# Designing a nanobody against a Bacteroidales YopX domain protein

The starting design is a nanobody that lies with its long third binding loop alongside a strand of its target, a YopX protein domain-containing protein from Bacteroidales.

Target sequence: MANPQEASVKDFDLKKEICFDSIIIKLYDVPTKCKCNRNIVGENEKGELIWQIRDVNPSLDSPFTDIVYVDHEKIIAHNWLGADYYINIRTGIMQIVNRDSRLW

Starting nanobody: QLQLVESGGGLVQAGGSLRLSCTASGRRFLMGWFRQGPGKEREFVASITWSGGSTYYADSVKGRFTISRDNAKNTLYLQMNSLKSEDTAVYYCAKLTVLVSTSSGTYYYGVDVWGKGTRVTVSS

The two are predicted to dock like this:
Amino acid sequence: MANPQEASVKDFDLKKEICFDSIIIKLYDVPTKCKCNRNIVGENEKGELIWQIRDVNPSLDSPFTDIVYVDHEKIIAHNWLGADYYINIRTGIMQIVNRDSRLW
Amino acid sequence: QLQLVESGGGLVQAGGSLRLSCTASGRRFLMGWFRQGPGKEREFVASITWSGGSTYYADSVKGRFTISRDNAKNTLYLQMNSLKSEDTAVYYCAKLTVLVSTSSGTYYYGVDVWGKGTRVTVSS
């Protein structure tokens, strides 16, 4: 895969973070010249990587653009193409959100 | 199970300094200080992550107050310098649930535990 190395996301600008007791979830701002769909990480209290979001569609340029607090177990992540995912805060495992749930 | 006990409050002259302490019965807590002045709502003062790697301050105290922690002693500190009469308040140590930091500001989503409070009075 001819992508930027996932370990290098920390060189991007930090856009948003959500701090829980045991983990800090960080969203990085991916420059338009870079392709990285793995721009969300979970770190422990020492700043060590616990998980990095998986690239579920490597053929697309669809970095995440936002993360939103939900509860003590999960966040919502929003990508550039308009898809939403629940992200388990401890594991980084994704579950796509039904698009009909976007309607009020 | 978590108990938070503040100490270090008292009477101090404007321009003076005071250090508050908060003993917690655990580690790896997202912690903060809040205060409540007379007739006012309780307001955020400062927060710190469990590692001490990130700190956040209300604009009204930036440059004057410093939050820190000693995880070996399970103690949270607030060093208050250049005190003003408007700093008069009951100060509360708190265990925070979640802290969200963005370019537009820092937000918290709840307090799990409040301390008993310690009174700080700044005289002119």

Numbering runs sequentially along each chain, not by an antibody scheme. Binder Leu99 and Ser101 pair backbone to backbone with target Cys19 and Glu17, while binder Val98 rests against target Phe20 and Tyr69. The binder's Arg28, Trp50 and Ser51 gather around target Glu45, and its Lys95 forms a salt bridge with target Asp21.

Every structure and effect described here is computed, not measured.

1. Problem: Does alanine in place of Gly53 reduce the binder's affinity for the target? Solution: No, predicted affinity seems steady. Neither residue makes a lasting contact with the target. Binder Arg28 and Ser101 lose their packing against target Glu45 and Glu17 at no apparent cost. The starting sequence remains the working design.

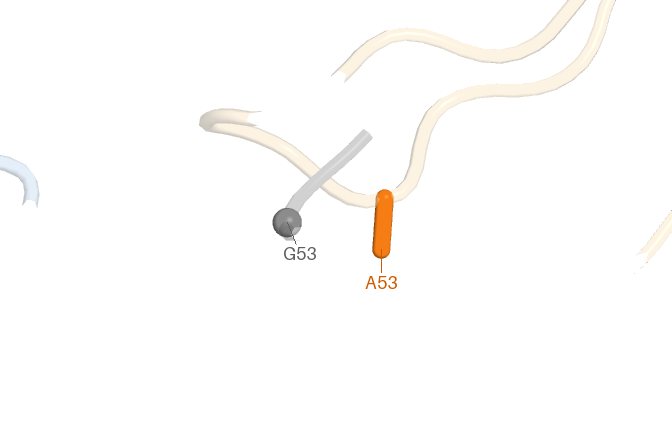
Alanine in place of Gly53, with the old side chain gray and the new one orange; target residues, blue in close-ups, are too distant to appear. In every panel, a dashed line is a polar contact in that particular model; some don't hold up in repeat predictions, and the text doesn't count them.

2. Problem: What does glycine in place of Trp50 do to binding? Solution: Improvement, predicted to be large. Tryptophan leans on target Glu45, whereas glycine only grazes it and Asp21. Binder Arg28 stops packing against Glu45, but binder Tyr56 now settles onto target Glu17 and Cys19. Removing the bulky ring may let this face of the nanobody sit closer. This mutant becomes the working design.

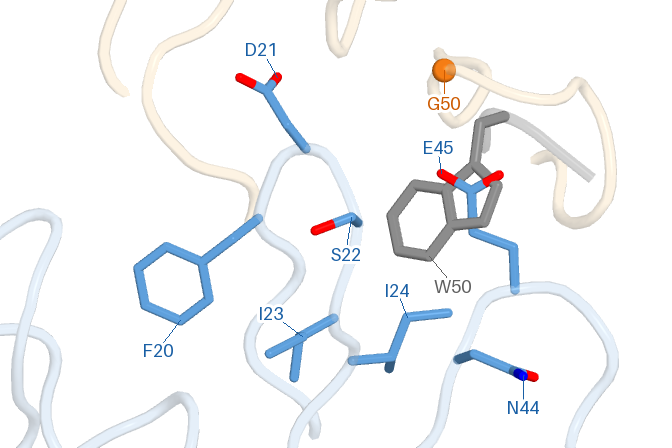
Glycine in place of Trp50, with target residues including Asp21, Ile24 and Glu45.

3. Problem: Is isoleucine in place of Leu96 likely to hurt the interaction? Solution: No, it is expected to stay about the same. Leucine only brushes target Asp21, and isoleucine has no steady partner. Binder Leu30 loses its backbone hydrogen bond to Asp21, while binder Thr49 gains a hydrogen bond to target Glu45, perhaps an even trade. The change is not kept.

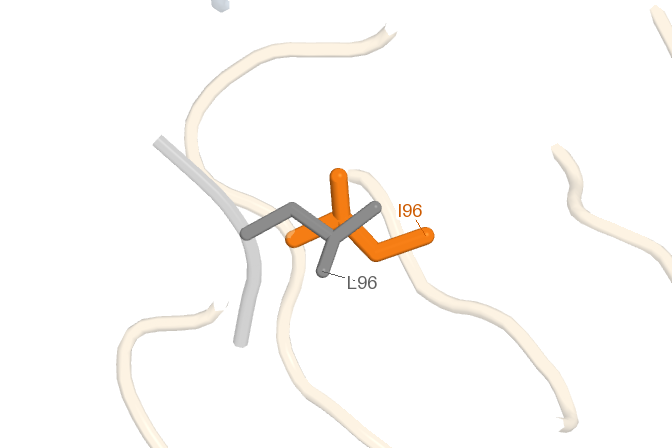
Isoleucine in place of Leu96, with no target residue near enough to show.

4. Problem: Does tyrosine in place of Ser51 reduce affinity? Solution: Yes, predicted affinity falls sharply. Serine sits against target Glu45, but tyrosine lies against target Lys46 instead. The large ring probably cannot fit where serine does, and a new contact between binder Phe29 and target Asp21 does not make up for it. Ser51 stays.

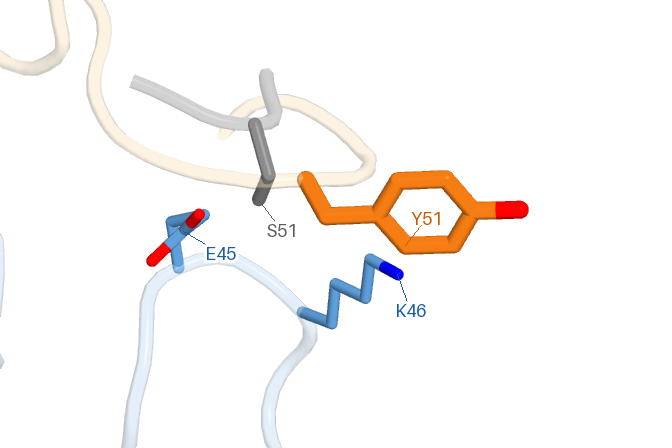
Tyrosine in place of Ser51 beside target Glu45 and Lys46, with the old binder laid onto the new pose.

5. Problem: What is the binding consequence of histidine in place of Leu96? Solution: None is predicted. Like isoleucine, histidine gives up leucine's faint touch on target Asp21 and finds no regular contact of its own. With both a greasy and a polar replacement tolerated, this side chain seems to matter little to the interface. The working design keeps leucine.

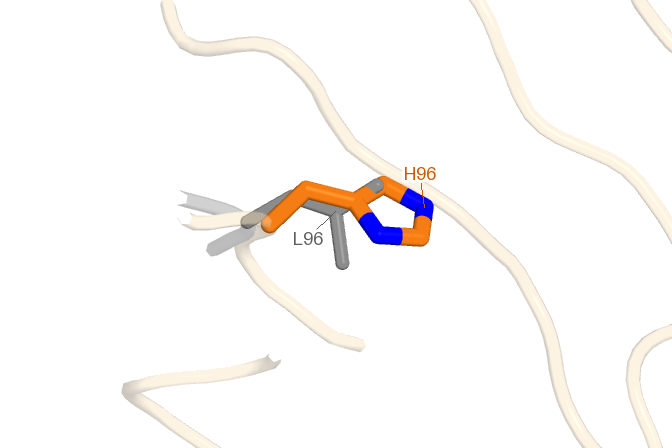
Histidine in place of Leu96, with no target residue close enough to draw.

6. Problem: Is proline in place of Val98 likely to hurt the interaction? Solution: Yes, it is predicted to hurt badly. Valine nestles against target Phe20 and Tyr69, but the mutant cannot be placed reliably on the target, so its contacts are unknown. Proline restricts the backbone and lacks an amide hydrogen, which may disturb the strand pairing that begins at binder Leu99. The change is dropped.

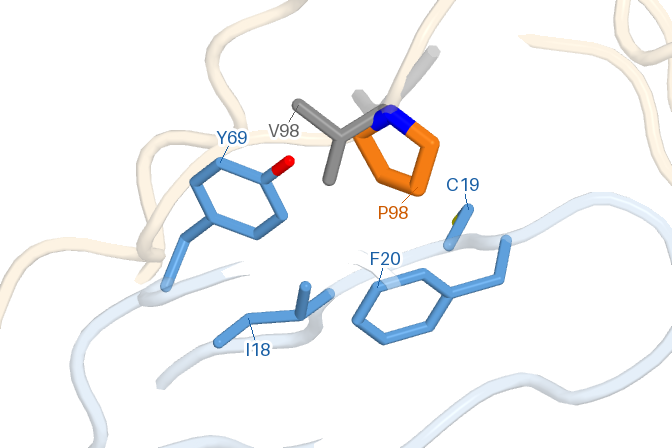
Proline in place of Val98, laid onto the earlier design's pose, with target Ile18, Cys19, Phe20 and Tyr69.

7. Problem: Does arginine in place of Gly50 reduce affinity? Solution: Yes, computed affinity drops steeply. Glycine hardly touches the target, and arginine adds a backbone hydrogen bond to target Glu45. However, binder Leu30 loses its bond to target Asp21, and binder Tyr56 comes off target Cys19. A positive charge might seem suited to these acidic surroundings, but as with tryptophan, bulk appears to be the obstacle. Gly50 stays.

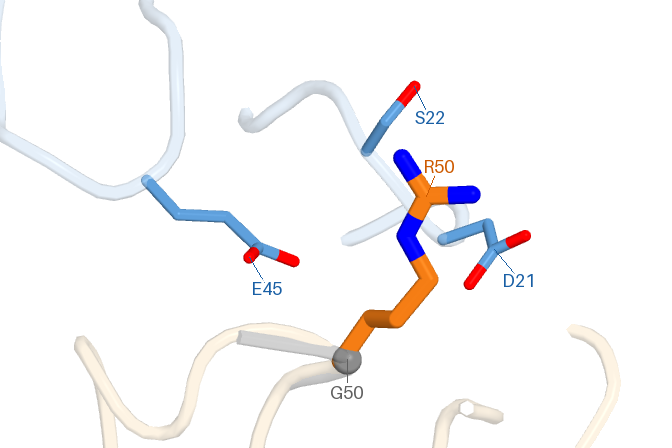
Arginine in place of Gly50, with target Asp21, Ser22 and Glu45.

8. Problem: What verdict describes the effect of phenylalanine in place of Val98 on binding? Solution: Improvement, according to the prediction. Both residues press against target Phe20 and Tyr69. The partners are unchanged, so the likely explanation is that a larger, aromatic side chain covers those rings more fully. Phe98 joins Gly50 in the working design.

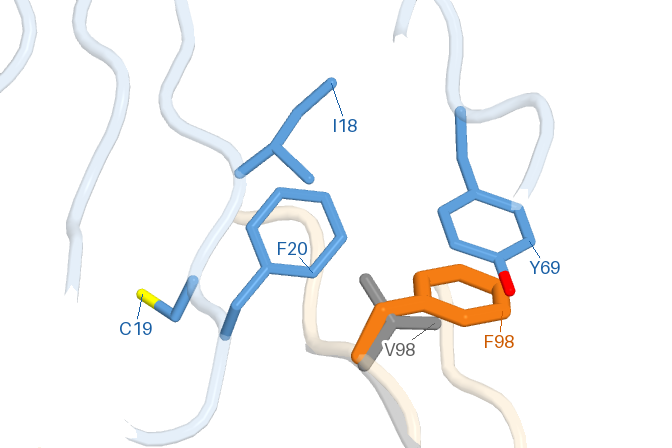
Phenylalanine in place of Val98, with target Ile18, Cys19, Phe20 and Tyr69.

9. Problem: Would histidine in place of Lys95 hurt the interaction? Solution: Yes, it is expected to. By now lysine only skims target Asp21, whereas histidine hydrogen-bonds to it, and binder Phe29 gains contact with it too. These gains do not explain the decline, though losing a positive charge near an acidic residue might. Lysine is retained.

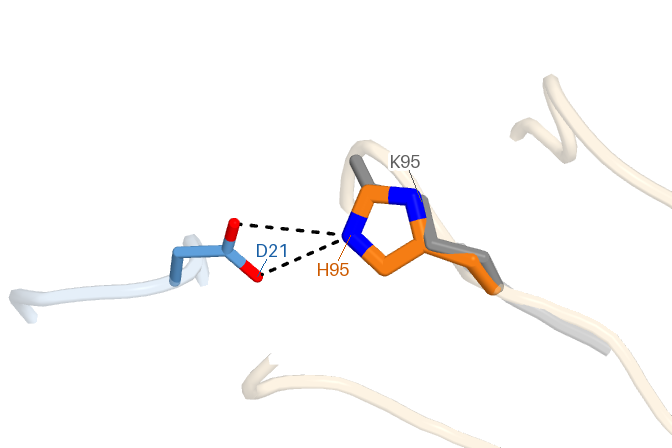
Histidine in place of Lys95, next to target Asp21.

10. Problem: Does tyrosine in place of Leu30 reduce affinity? Solution: Yes, modelled affinity decreases. Leucine touches target Cys19 and Phe20 and bonds to Asp21 through its backbone. Tyrosine lies against all of them but loses that bond, and binder Ser51 no longer packs against target Glu45. New hydrogen bonds from binder Thr49 and Gly50 do not compensate, perhaps because the ring crowds the site. Leucine stays.

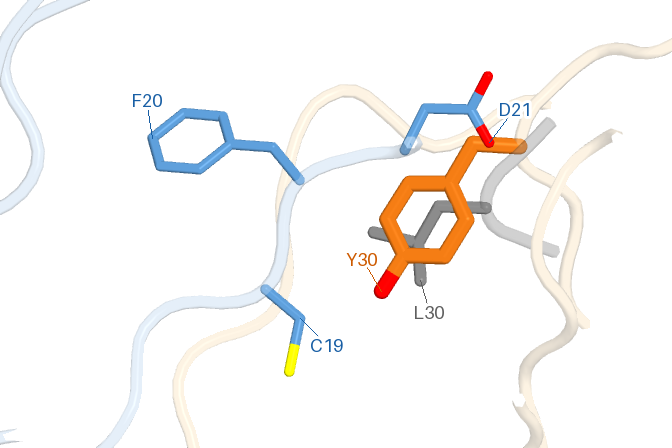
Tyrosine in place of Leu30, with target Cys19, Phe20 and Asp21.

11. Problem: What does serine in place of Phe98 do to binding? Solution: Decline, predicted to be large. Serine still reaches target Phe20 and Tyr69 and even adds a hydrogen bond to the backbone of Cys19. A small polar group probably buries too little of this aromatic patch, which fits the preference for phenylalanine over valine. The working design keeps Phe98.

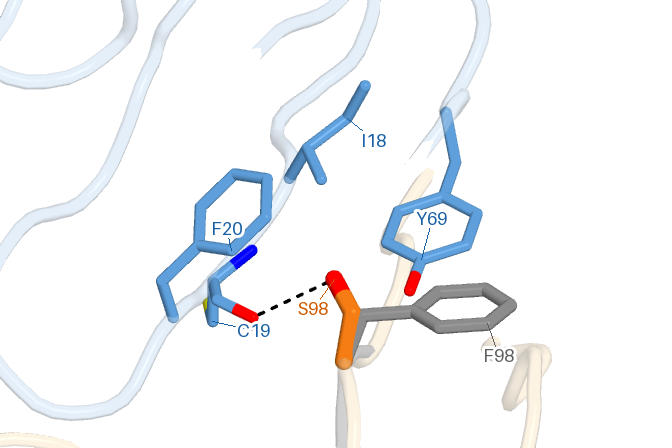
Serine in place of Phe98, with target Ile18, Cys19, Phe20 and Tyr69.

12. Problem: Is leucine in place of Thr49 likely to hurt the interaction? Solution: No, the predicted interaction stays much the same. Threonine scarcely reaches target Ile24 and Glu45, while leucine fits against both and against Cys19. The contacts do not explain why the added packing brings no benefit. The change is set aside.

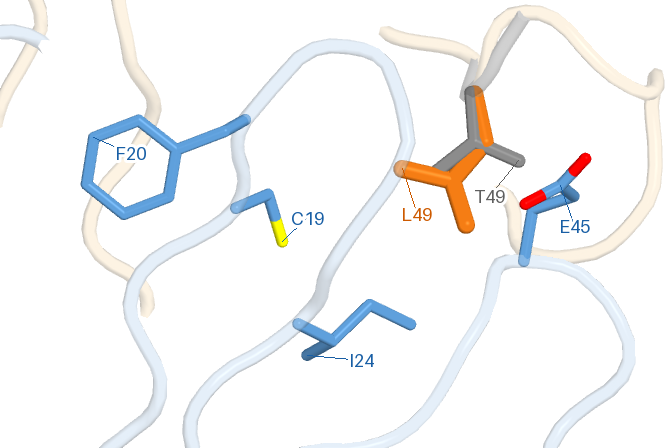
Leucine in place of Thr49, with target Cys19, Phe20, Ile24 and Glu45.

13. Problem: Does tyrosine in place of Phe29 reduce affinity? Solution: No, computed affinity seems steady. Either ring makes only glancing contact with target Asp21, and the added hydroxyl apparently finds no partner on the target. Phenylalanine remains.

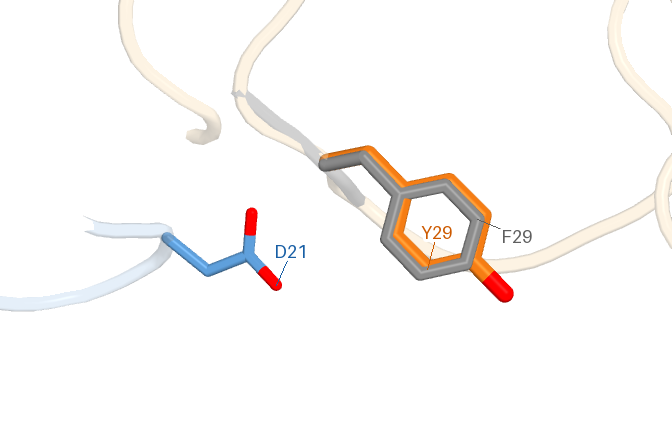
Tyrosine in place of Phe29, near target Asp21.

14. Problem: What is the binding consequence of arginine in place of Ser51? Solution: None, as modelled. Arginine keeps serine's packing and backbone hydrogen bond with target Glu45 but loses the side-chain bond, while binder Thr49, Gly52 and Gly53 gain bonds to that glutamate. Unlike tyrosine's rigid ring, a flexible chain can perhaps bend out of the way. Serine is retained.

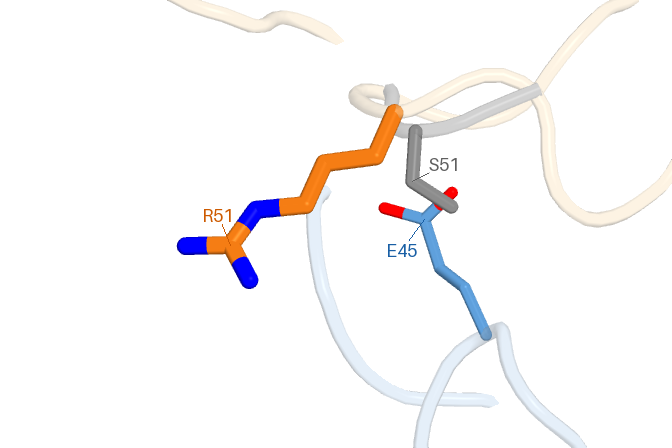
Arginine in place of Ser51, beside target Glu45.

15. Problem: Would aspartate in place of Thr102 hurt the interaction? Solution: No, it is expected to hold about level. Both residues rest on target Lys16, and no salt bridge appears despite the opposite charges of aspartate and lysine. Neighbouring binder Ser101 and Ser103 lose packing against target Glu17 and Lys15. The change is not carried forward.

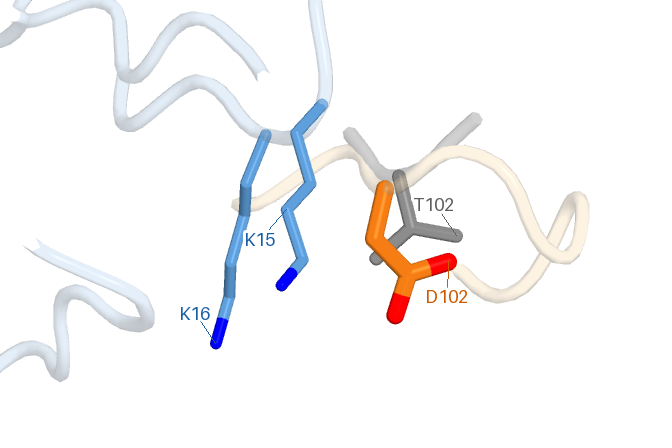
Aspartate in place of Thr102, with target Lys15 and Lys16.

16. Problem: Does alanine in place of Ser103 reduce affinity? Solution: No, predicted affinity seems unchanged. Both residues lie against target Lys15 and pair with it backbone to backbone. That bond needs no side-chain hydroxyl, which probably explains the tolerance. Serine stays.

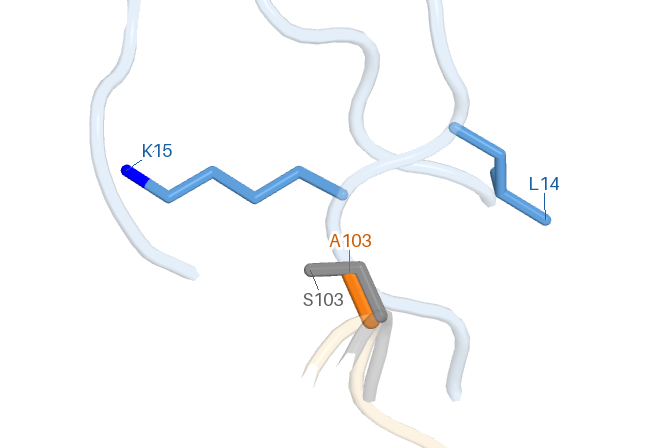
Alanine in place of Ser103, with target Leu14 and Lys15.

17. Problem: What verdict describes the effect of arginine in place of Ser54 on binding? Solution: Improvement, as computed. Serine just brushes target Ile24, whereas arginine forms a salt bridge with Glu17 and leans on Glu45. Binder Thr49, Gly50 and Gly52 also gain hydrogen bonds to the target. Together these seem to outweigh the nearby positive charge of target Lys26 and some lost packing at binder Leu30, Ser51 and Ser101. The change is kept.

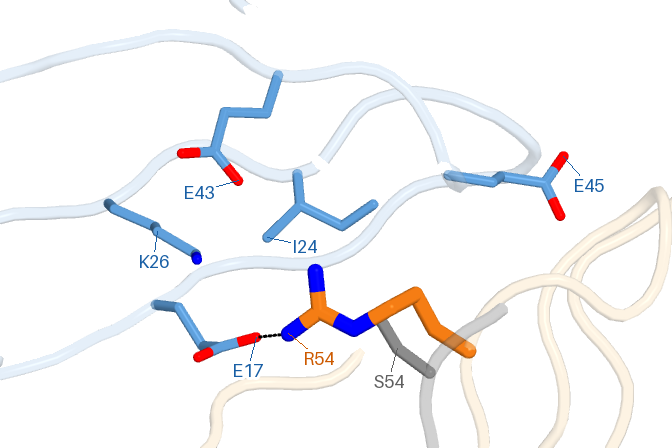
Arginine in place of Ser54, with target Glu17, Ile24, Lys26, Glu43 and Glu45.

The best design overall carries glycine in place of Trp50, arginine in place of Ser54 and phenylalanine in place of Val98. It is predicted to bind far better than the start, and its interface is modelled with confidence.

Final nanobody: QLQLVESGGGLVQAGGSLRLSCTASGRRFLMGWFRQGPGKEREFVASITGSGGRTYYADSVKGRFTISRDNAKNTLYLQMNSLKSEDTAVYYCAKLTFLVSTSSGTYYYGVDVWGKGTRVTVSS

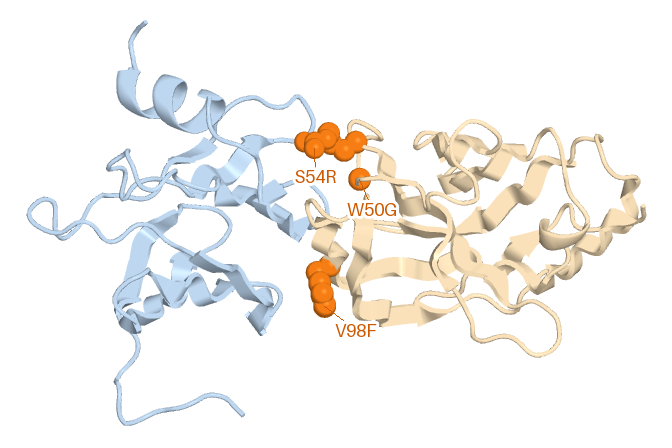
The whole final complex, with the target pale blue, the binder pale orange and the side chains that differ from the start as orange spheres.

So what does this target want? The predictions favor a binder that pairs its backbone at positions 99, 101 and 103 with target Cys19, Glu17 and Lys15, and sets a large hydrophobic side chain at 98 against target Phe20 and Tyr69. They also favor glycine at 50, in a loop whose residues 49 and 51 to 53 hydrogen-bond to target Glu45. A long positive side chain at 54 joins binder Tyr56 in engaging target Glu17, while leucine at 30 and lysine at 95 do better than the replacements tried.

The predictions argue against bulk at binder position 50, tyrosine at 30 or 51, histidine at 95, and proline or serine at 98. They are indifferent to the changes tried at 29, 49, 53, 96, 102 and 103. On this surface, they appear to reward close fit and a well-covered aromatic patch more reliably than an added hydrogen bond alone.